Target, the copper/zinc superoxide dismutase (SODC) of Actinoalloteichus: MVPTGSKVAVTAWGLWDGRTNIVLGVTGLTPGHAYGAHLHQEPCGDEPEDAGPHYQNEVDPVQPSVDPAYANPENEVWLDFTPDADGEAVAMTSVGWRPTGSERRSVVIHAHHTATGEGEAGTAGERLACVTVRA

Starting binder, a nanobody: QVQLVETGGGLVQAGGSLRLSCAASGNTSDLFLMGWFRQAPGKQRELVAAIFLKNRLVYADSVKGRFTISRDNTKGSVYLQMNSLKPEDTAVYYCAAIDFVIDFDGFDYWGRGTQVTVSS

Predicted structure:
């Protein structure tokens, strides 16, 4: 469980050319610890897995997706961060597409920085926190 | 619970300046982001400038060096100084704010917008 009093904010907006910008802000997390954060398909629920898999613009036919051709920061939304000495961070990313098919999704914060190698791409460990977003 | 009111829009000639103000009222203690978005005719809303957390500033590339965002913490107001205005800056400008999620729930707030028109 994350520390009591930890805070998170997420917002996203679209651009003219079909791109989407996403920003994540956090307070009260462990200074210097590298966290992963990703857009997931489903809104948050009662269980960590209720957020579903990462949202992918081109969906990997092999699930769970760990192939770098699909699990990468251009095909998914990655918002990895390392809190500063005050336990605060802001991460911002842009993707060349817009999520489709749902009005609500989630951003999930994971225990580790997102891996990029074959067989583990897109993985970042335990799901620590979930924020439902309108994307 | 947070209400945002924009002022300062208007008509200005290219090369001119305007200063937009956003007054926030209500329960403002947990705001993460305050900033400015704009929407030109036929375009989607885009970020112009924002203040995140204490003092992290973000600008759209198209306005860097010309626009400055600032905040008066005593009044809870956010300002956008817009210099060297161009016709392509013509848009409705919206003040926006986002709460931090207390225990990971959250909310969004938007003002009604103020028109900025830059004539050539």
């Amino acid at each position: 469980m994350v520390p009591t009093g930890s805070k998170v904010a997420v917002t996203a907006w679209g651009l003219w050319d079909g791109r989407t910008n996403i920003v994540l802000g956090v307070t009260g997390l462990t200074p210097g610890h590298a966290y992963g954060a990703h857009l997931h398909q489903e809104p948050c629920g009662d269980e960590p897995e209720d957020a579903g898999p990462h949202y992918q613009n081109e969906v990997d036919p092999v699930q769970p997706s760990v192939d770098p051709a699909y699990a990468n920061p251009e095909n998914e939304v990655w918002l990895d961060f390392t809190p500063d000495a005050d336990g605060e961070a802001v991460a911002m990313t842009s993707v060349g597409w817009r999520p489709t098919g749902s009005e609500r999704r989630s951003v999930v914060i994971h225990a580790h920085h997102t891996a990029t190698g074959e067989g583990e791409a897109g993985t970042a460990g335990e799901r620590l926190a979930c924020v439902t977003v309108r994307a | 619970q947070v209400q945002l009111v924009e002022t300062g829009g208007g008509l200005v000639q290219a090369g001119g300046s305007l200063r937009l103000s956003c007054a926030a009222s209500g329960n403002t203690s947990d705001l993460f982001l305050m900033g400015w978005f704009r929407q030109a005719p036929g375009k989607q809303r885009e970020l112009v400038a924002a203040i995140f957390l204490k003092n992290r500033l973000v600008y759209a590339d198209s306005v860097k060096g010309r626009f400055t965002i600032s905040r008066d913490n005593t009044k809870g107001s956010v300002y956008l100084q817009m210099n060297s205005l161009k016709p392509e800056d013509t848009a409705v400008y919206y003040c926006a704010a986002i709460d931090f999620v207390i225990d990971f729930d959250g909310f969004d707030y938007w003002g009604r917008g103020t028109q900025v028109t830059v004539s050539s």

The site lies mostly on the target's strands, around K7–W13, V23–T27, V90–M92 and C130–V133. The binder's CDR1 and CDR2 cover target G25, V23 and V90, its CDR3 reaches from target K7 to R134, and its framework meets target W13 and R98. Numbering is sequential along each chain rather than by an antibody scheme. All structures and binding outcomes here are computed predictions, not measurements. Each round mutates the incumbent, the best design so far.

Round 1 makes three mutations: F to Y at position 32, I to V at position 98 and D to E at position 108. Binder F32 rests on target A9 and G25, I98 on target T11, and D108 forms a salt bridge with target R134. The set is predicted to be harmful and is dropped. The variant cannot be placed reliably, so contacts cannot identify the cause.

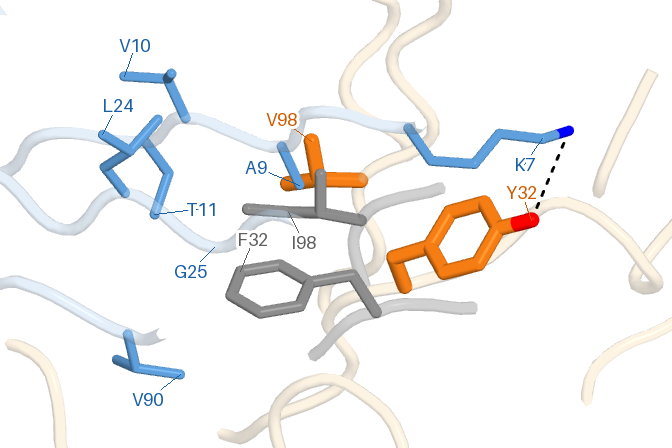
F to Y at position 32 and I to V at position 98 near target A9, T11 and G25, with old side chains gray, new ones orange and target residues blue. Each close-up shows one of several predicted models, with close polar atoms joined by dashes; the text counts only contacts that most of the models share.

Round 2 tries F to M at position 52 and F to I at position 100. The first ring contacts target V23 and V90; the second spans target K7–A9, V26 and T27. A large predicted loss leaves the starting design in place. No dependable binding geometry emerges. Lost ring surface may matter, but the mutations are not separated.

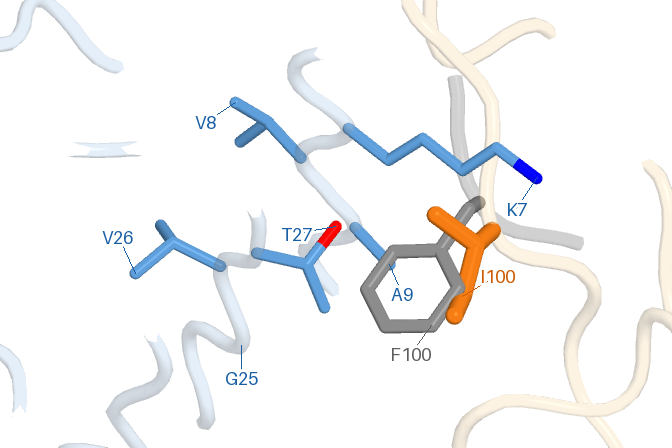
F to I at position 100, beside target K7–A9 and G25–T27.

Round 3 pairs F to Y at position 100, on that same patch, with D to E at position 108, the partner of target R134. This is predicted to be harmful and is discarded. The binder's placement is again uncertain; either the added hydroxyl or the longer acid could fit poorly.

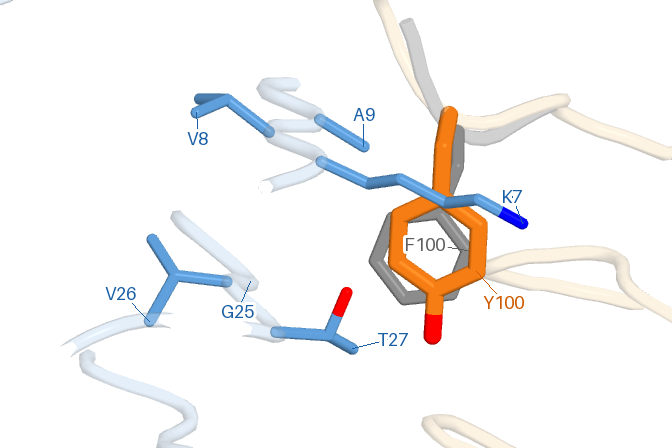
F to Y at position 100, beside target K7–A9 and G25–T27.

Round 4 brings L to R at position 53 and K to N at position 54. The leucine lies against target V90, and the lysine pairs with target D86. The result is predicted to be harmless but no improvement, so the incumbent stays. The binder shifts: its R53 pairs with target E88, its N54 grazes target V90, and its I98 leaves target T11. One salt bridge may simply substitute for another.

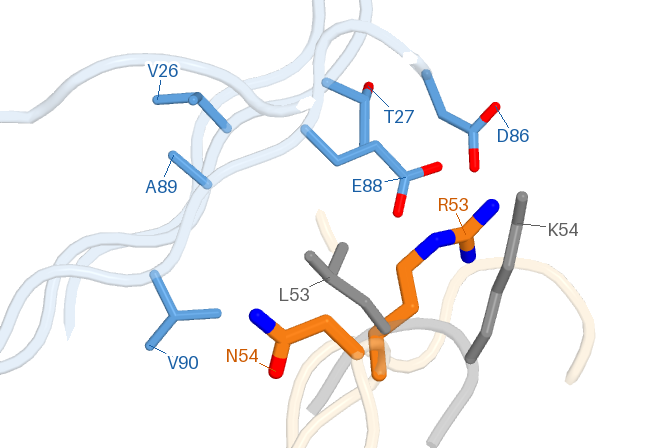
L to R at position 53 and K to N at position 54, near target D86, E88 and V90.

Round 5 changes D to V at position 99, where the aspartate only brushes target A9. The mutation is predicted to be neutral and is not kept. Valine makes the same marginal contact, suggesting that this side chain contributes little.

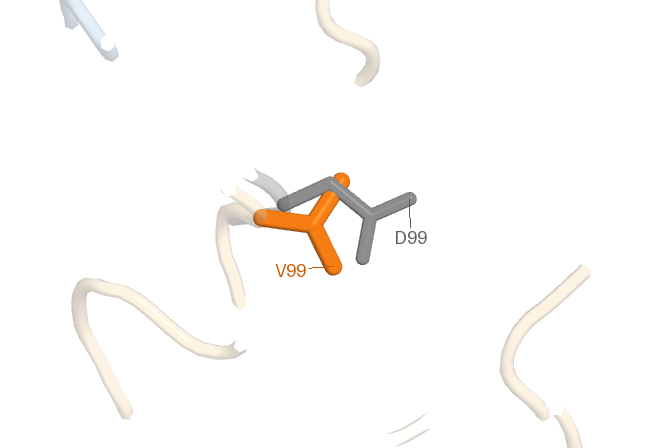
D to V at position 99, with no target residue near enough to draw.

Round 6 combines D to L at position 99, at the edge of target A9, with F to G at position 104, whose ring covers target V8, A129 and V131. The pair is predicted to be helpful and becomes the incumbent. Binder L99 stays peripheral, while G104 forms backbone hydrogen bonds with target C130 and T132. Binder D30 and Q44 also gain packing on target K7 and R98, respectively. Glycine plausibly lets CDR3 lie against the target strand, though neither mutation is tested alone.

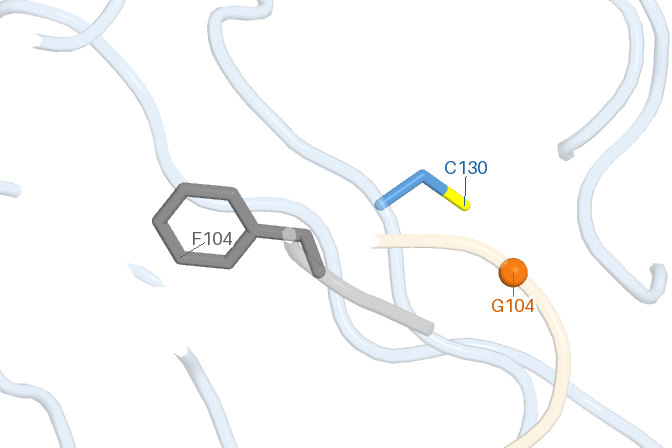
F to G at position 104 by target C130, with the old binder overlaid on the new pose.

Round 7 introduces V to I at position 58 and D to T at position 105. The valine skims target M92, and the aspartate forms a salt bridge with target R104. The outcome is a predicted loss, and neither is retained. Isoleucine packs against target M92, but threonine scarcely reaches target R104 and T132, and binder F32 loses contact with target V90. The missing charge pair probably outweighs the added packing.

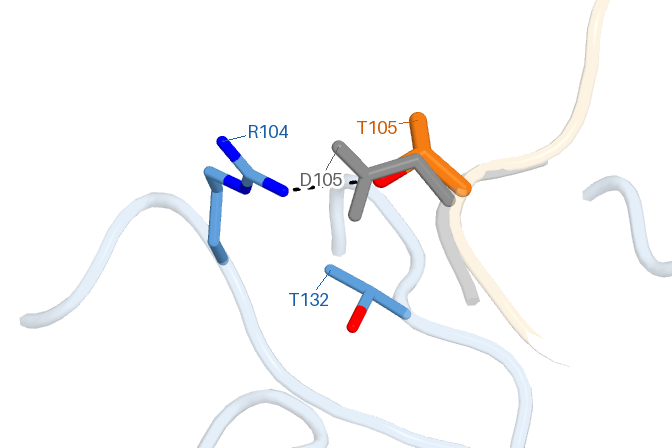
D to T at position 105, with target R104 and T132.

Round 8 tests F to K at position 32 and G to M at position 104. The ring sits on target A9, V23, G25 and V90, and the glycine bonds to the backbone of target C130 and T132. Predicted to be harmful, the pair is set aside. Lysine finds no stable partner, and methionine only grazes target V131. The binder shifts, its Q44 leaving target R98 and its V101 losing a backbone bond to target V8. Charge on a nonpolar patch and bulk beside the strand could both contribute.

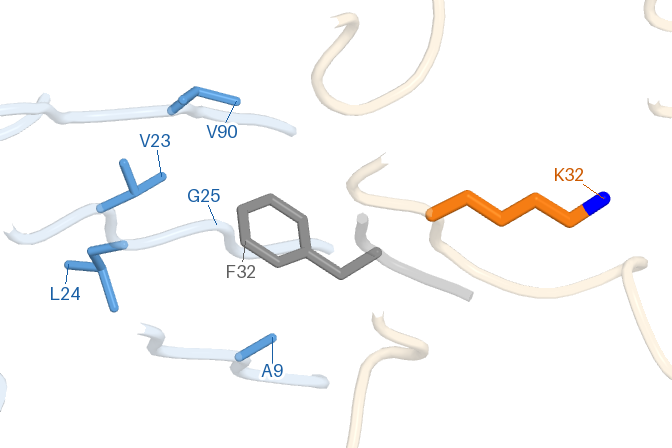
F to K at position 32, among target A9, V23–G25 and V90.

Round 9 makes I to P at position 98, which contacts target T11, and G to M at position 104, which adjoins target C130 and T132. The predicted loss is large, and the incumbent holds. There is no trustworthy pose to inspect. Proline may distort the base of CDR3, and methionine may obstruct its approach to the strand.

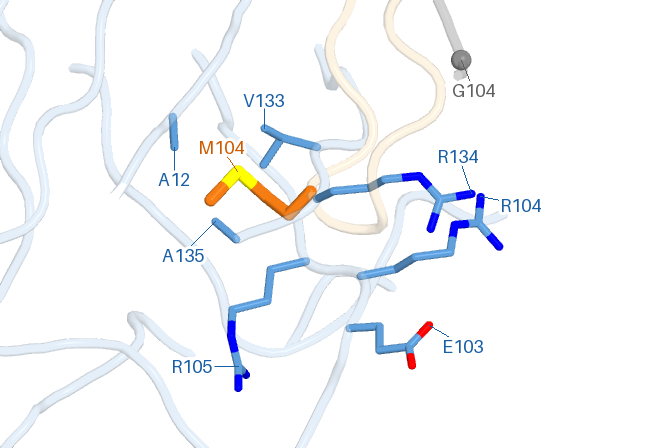
G to M at position 104 near target R104, V133 and R134, with the variant overlaid on the earlier design's pose.

Round 10 is a single mutation, F to I at position 52, where the ring touches target V23 and M92. It gives a predicted gain and is carried forward. Isoleucine settles on target V90, while binder F32 trades target V90 for L24. The smaller, branched side chain seems to let the two residues share this hydrophobic surface better.

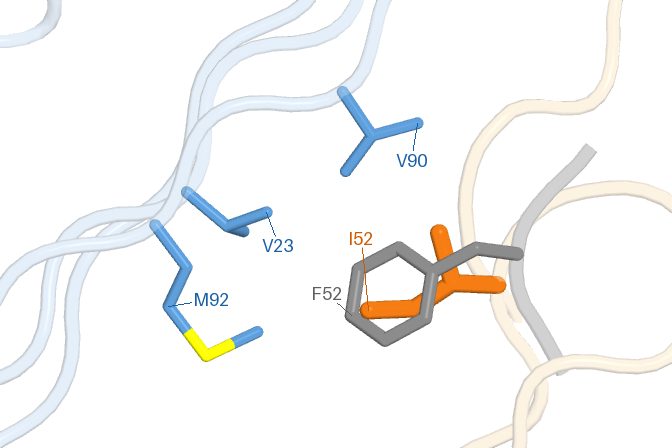
F to I at position 52, with target V23, V90 and M92.

Round 11 applies I to F at position 52 and G to S at position 106. The isoleucine contacts target V90, and the glycine shares a backbone hydrogen bond with target T132. The combination is predicted to be harmful and is not adopted. The ring covers target V23, V90 and M92, and binder F32 returns from target L24 to V90. Serine merely brushes target V10, and binder G104 loses its bond to target C130. Reversed packing and weaker strand pairing are both plausible causes.

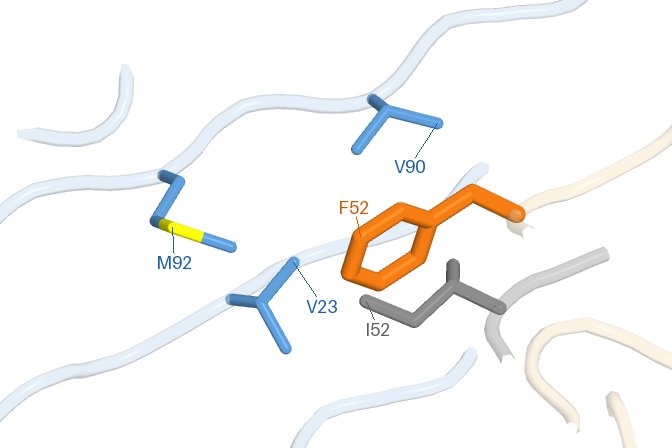
I to F at position 52, with target V23, V90 and M92.

Round 12 changes D to E at position 105, G to S at position 106 and F to L at position 107. The aspartate pairs with target R104, both it and the glycine hydrogen-bond to target T132, and the phenylalanine has no consistent contact. Together these are predicted to be helpful, giving a new incumbent. Glutamate keeps the salt bridge and packs against target T132. Serine keeps the backbone bond and adds a hydrogen bond to that residue's backbone. Leucine remains unengaged, while binder V58 gains packing on target M92. A closer fit around target T132 may explain the gain, although round 11 shows that serine does not guarantee it.

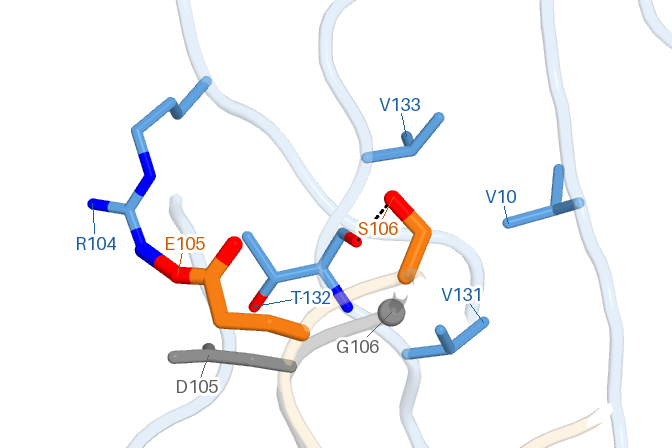
D to E at position 105 and G to S at position 106, near target R104 and V131–V133.

Round 13 tries I to H at position 102, which lightly touches target S6 and K7. The mutation is predicted to be harmless, without benefit, and is left out. Histidine lies against target G5 and K7 and hydrogen-bonds to the backbone of target S6. These added contacts do not explain the flat result.

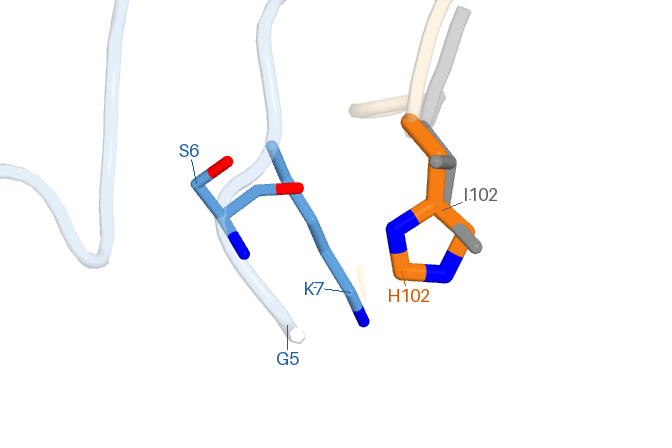
I to H at position 102, beside target G5, S6 and K7.

Round 14 combines I to F at position 52, K to N at position 54 and L to I at position 57. Of the old residues, only I52 has a steady contact, with target V90. A predicted loss follows, so the incumbent stands. The ring takes up target V23 and M92, asparagine grazes target V90, and the new isoleucine stays unengaged. Binder L53 and R56 lose their packing on target V90, and F32 leaves target L24. Round 10 makes the phenylalanine the likeliest cause.

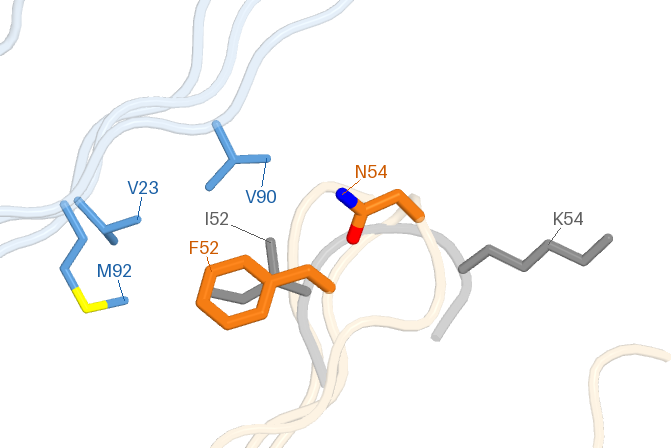
I to F at position 52 and K to N at position 54, near target V23, V90 and M92.

Round 15 makes R to P at position 56 and D to G at position 103. The arginine leans on target V90, and the aspartate skims target C130. The pair is predicted to be very harmful and is rejected. Proline holds no lasting contact, and glycine remains marginal. Binder S106 gains a bond to the backbone of target V10, but D30 loses packing on target K7 and Q44 releases target R98. Both mutations alter backbone flexibility, which might account for such distant effects.

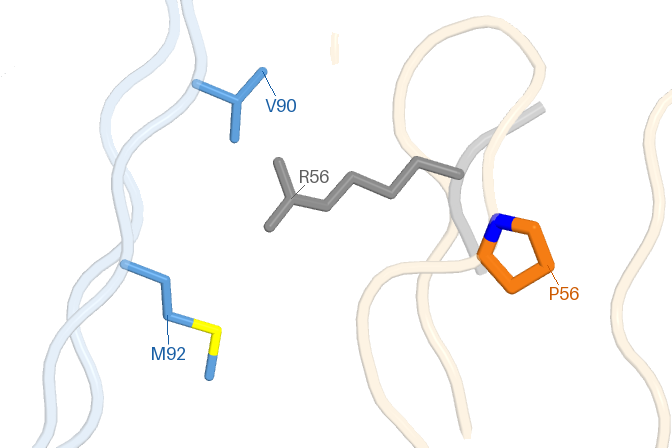
R to P at position 56, with target V90 and M92.

Round 16 introduces D to Y at position 30, R to K at position 56 and F to A at position 100. The aspartate forms a salt bridge with target K7, the arginine contacts target V90, and the ring spans target K7–A9 and G25–T27. The predicted loss is large, and none is kept. Tyrosine and alanine reach only target K7, while lysine retains target V90. Binder K54 gains salt bridges with target D86 and E88, and S106 bonds to target V10, but the bonds from binder G104 to target C130 and from S106 to target T132 disappear. Losing the ring and the acid probably loosens the interface.

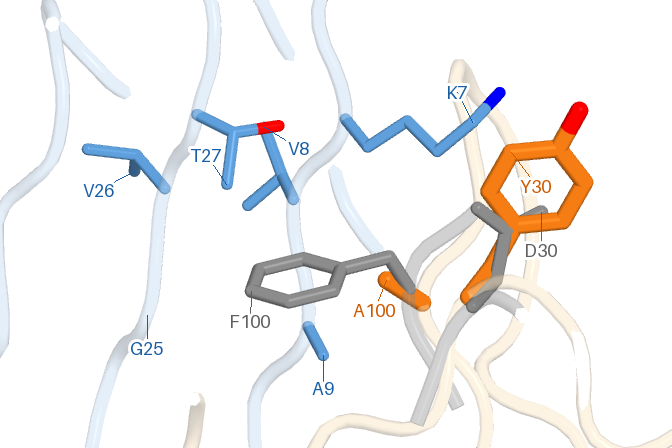
F to A at position 100 and D to Y at position 30, by target K7–A9 and G25–T27.

The best design overall is that of round 12, a large predicted gain over the start, carrying the new residues I52, L99, G104, E105, S106 and L107: QVQLVETGGGLVQAGGSLRLSCAASGNTSDLFLMGWFRQAPGKQRELVAAIILKNRLVYADSVKGRFTISRDNTKGSVYLQMNSLKPEDTAVYYCAAILFVIDGESLDYWGRGTQVTVSS

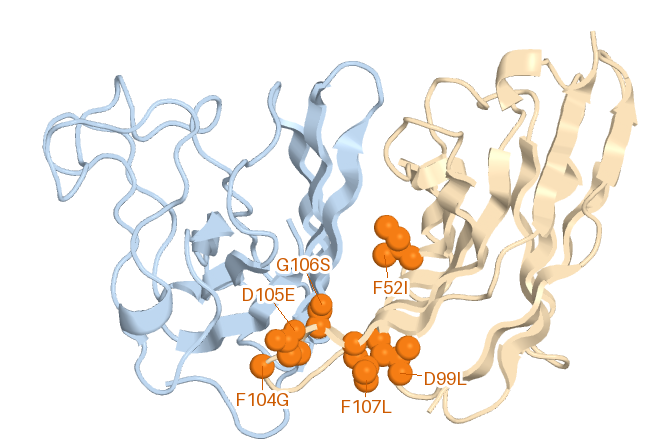
The final complex, with the target pale blue, the binder pale orange and side chains that differ from the start as orange spheres.

The predictions favor a binder that combines hydrophobic packing with backbone pairing. Binder F32 and F100 cover the target's strands around A9 and G25. Every variant replacing either ring is a predicted loss, though each also carries other mutations. At binder position 52, isoleucine on target V90 is preferred to phenylalanine, the only gain isolated by a single mutation.

Along target C130–T132, the favored CDR3 has glycine at 104, an acid at 105 facing target R104, and a small hydrogen-bonding residue at 106. Further modelled support comes from binder D30 at target K7, I98 at target T11 and R56 at target V90. Contacts from binder V101 to target V8, F37 and L47 to target W13, and Q44 to target R98 are present but untested by mutation.

The predictions argue against combinations that put bulk at binder position 104, remove the acid at 105, replace the rings at 32 or 100, or introduce proline at 56 or 98. Extra contacts at the rim, as at position 102, bring no predicted gain by themselves.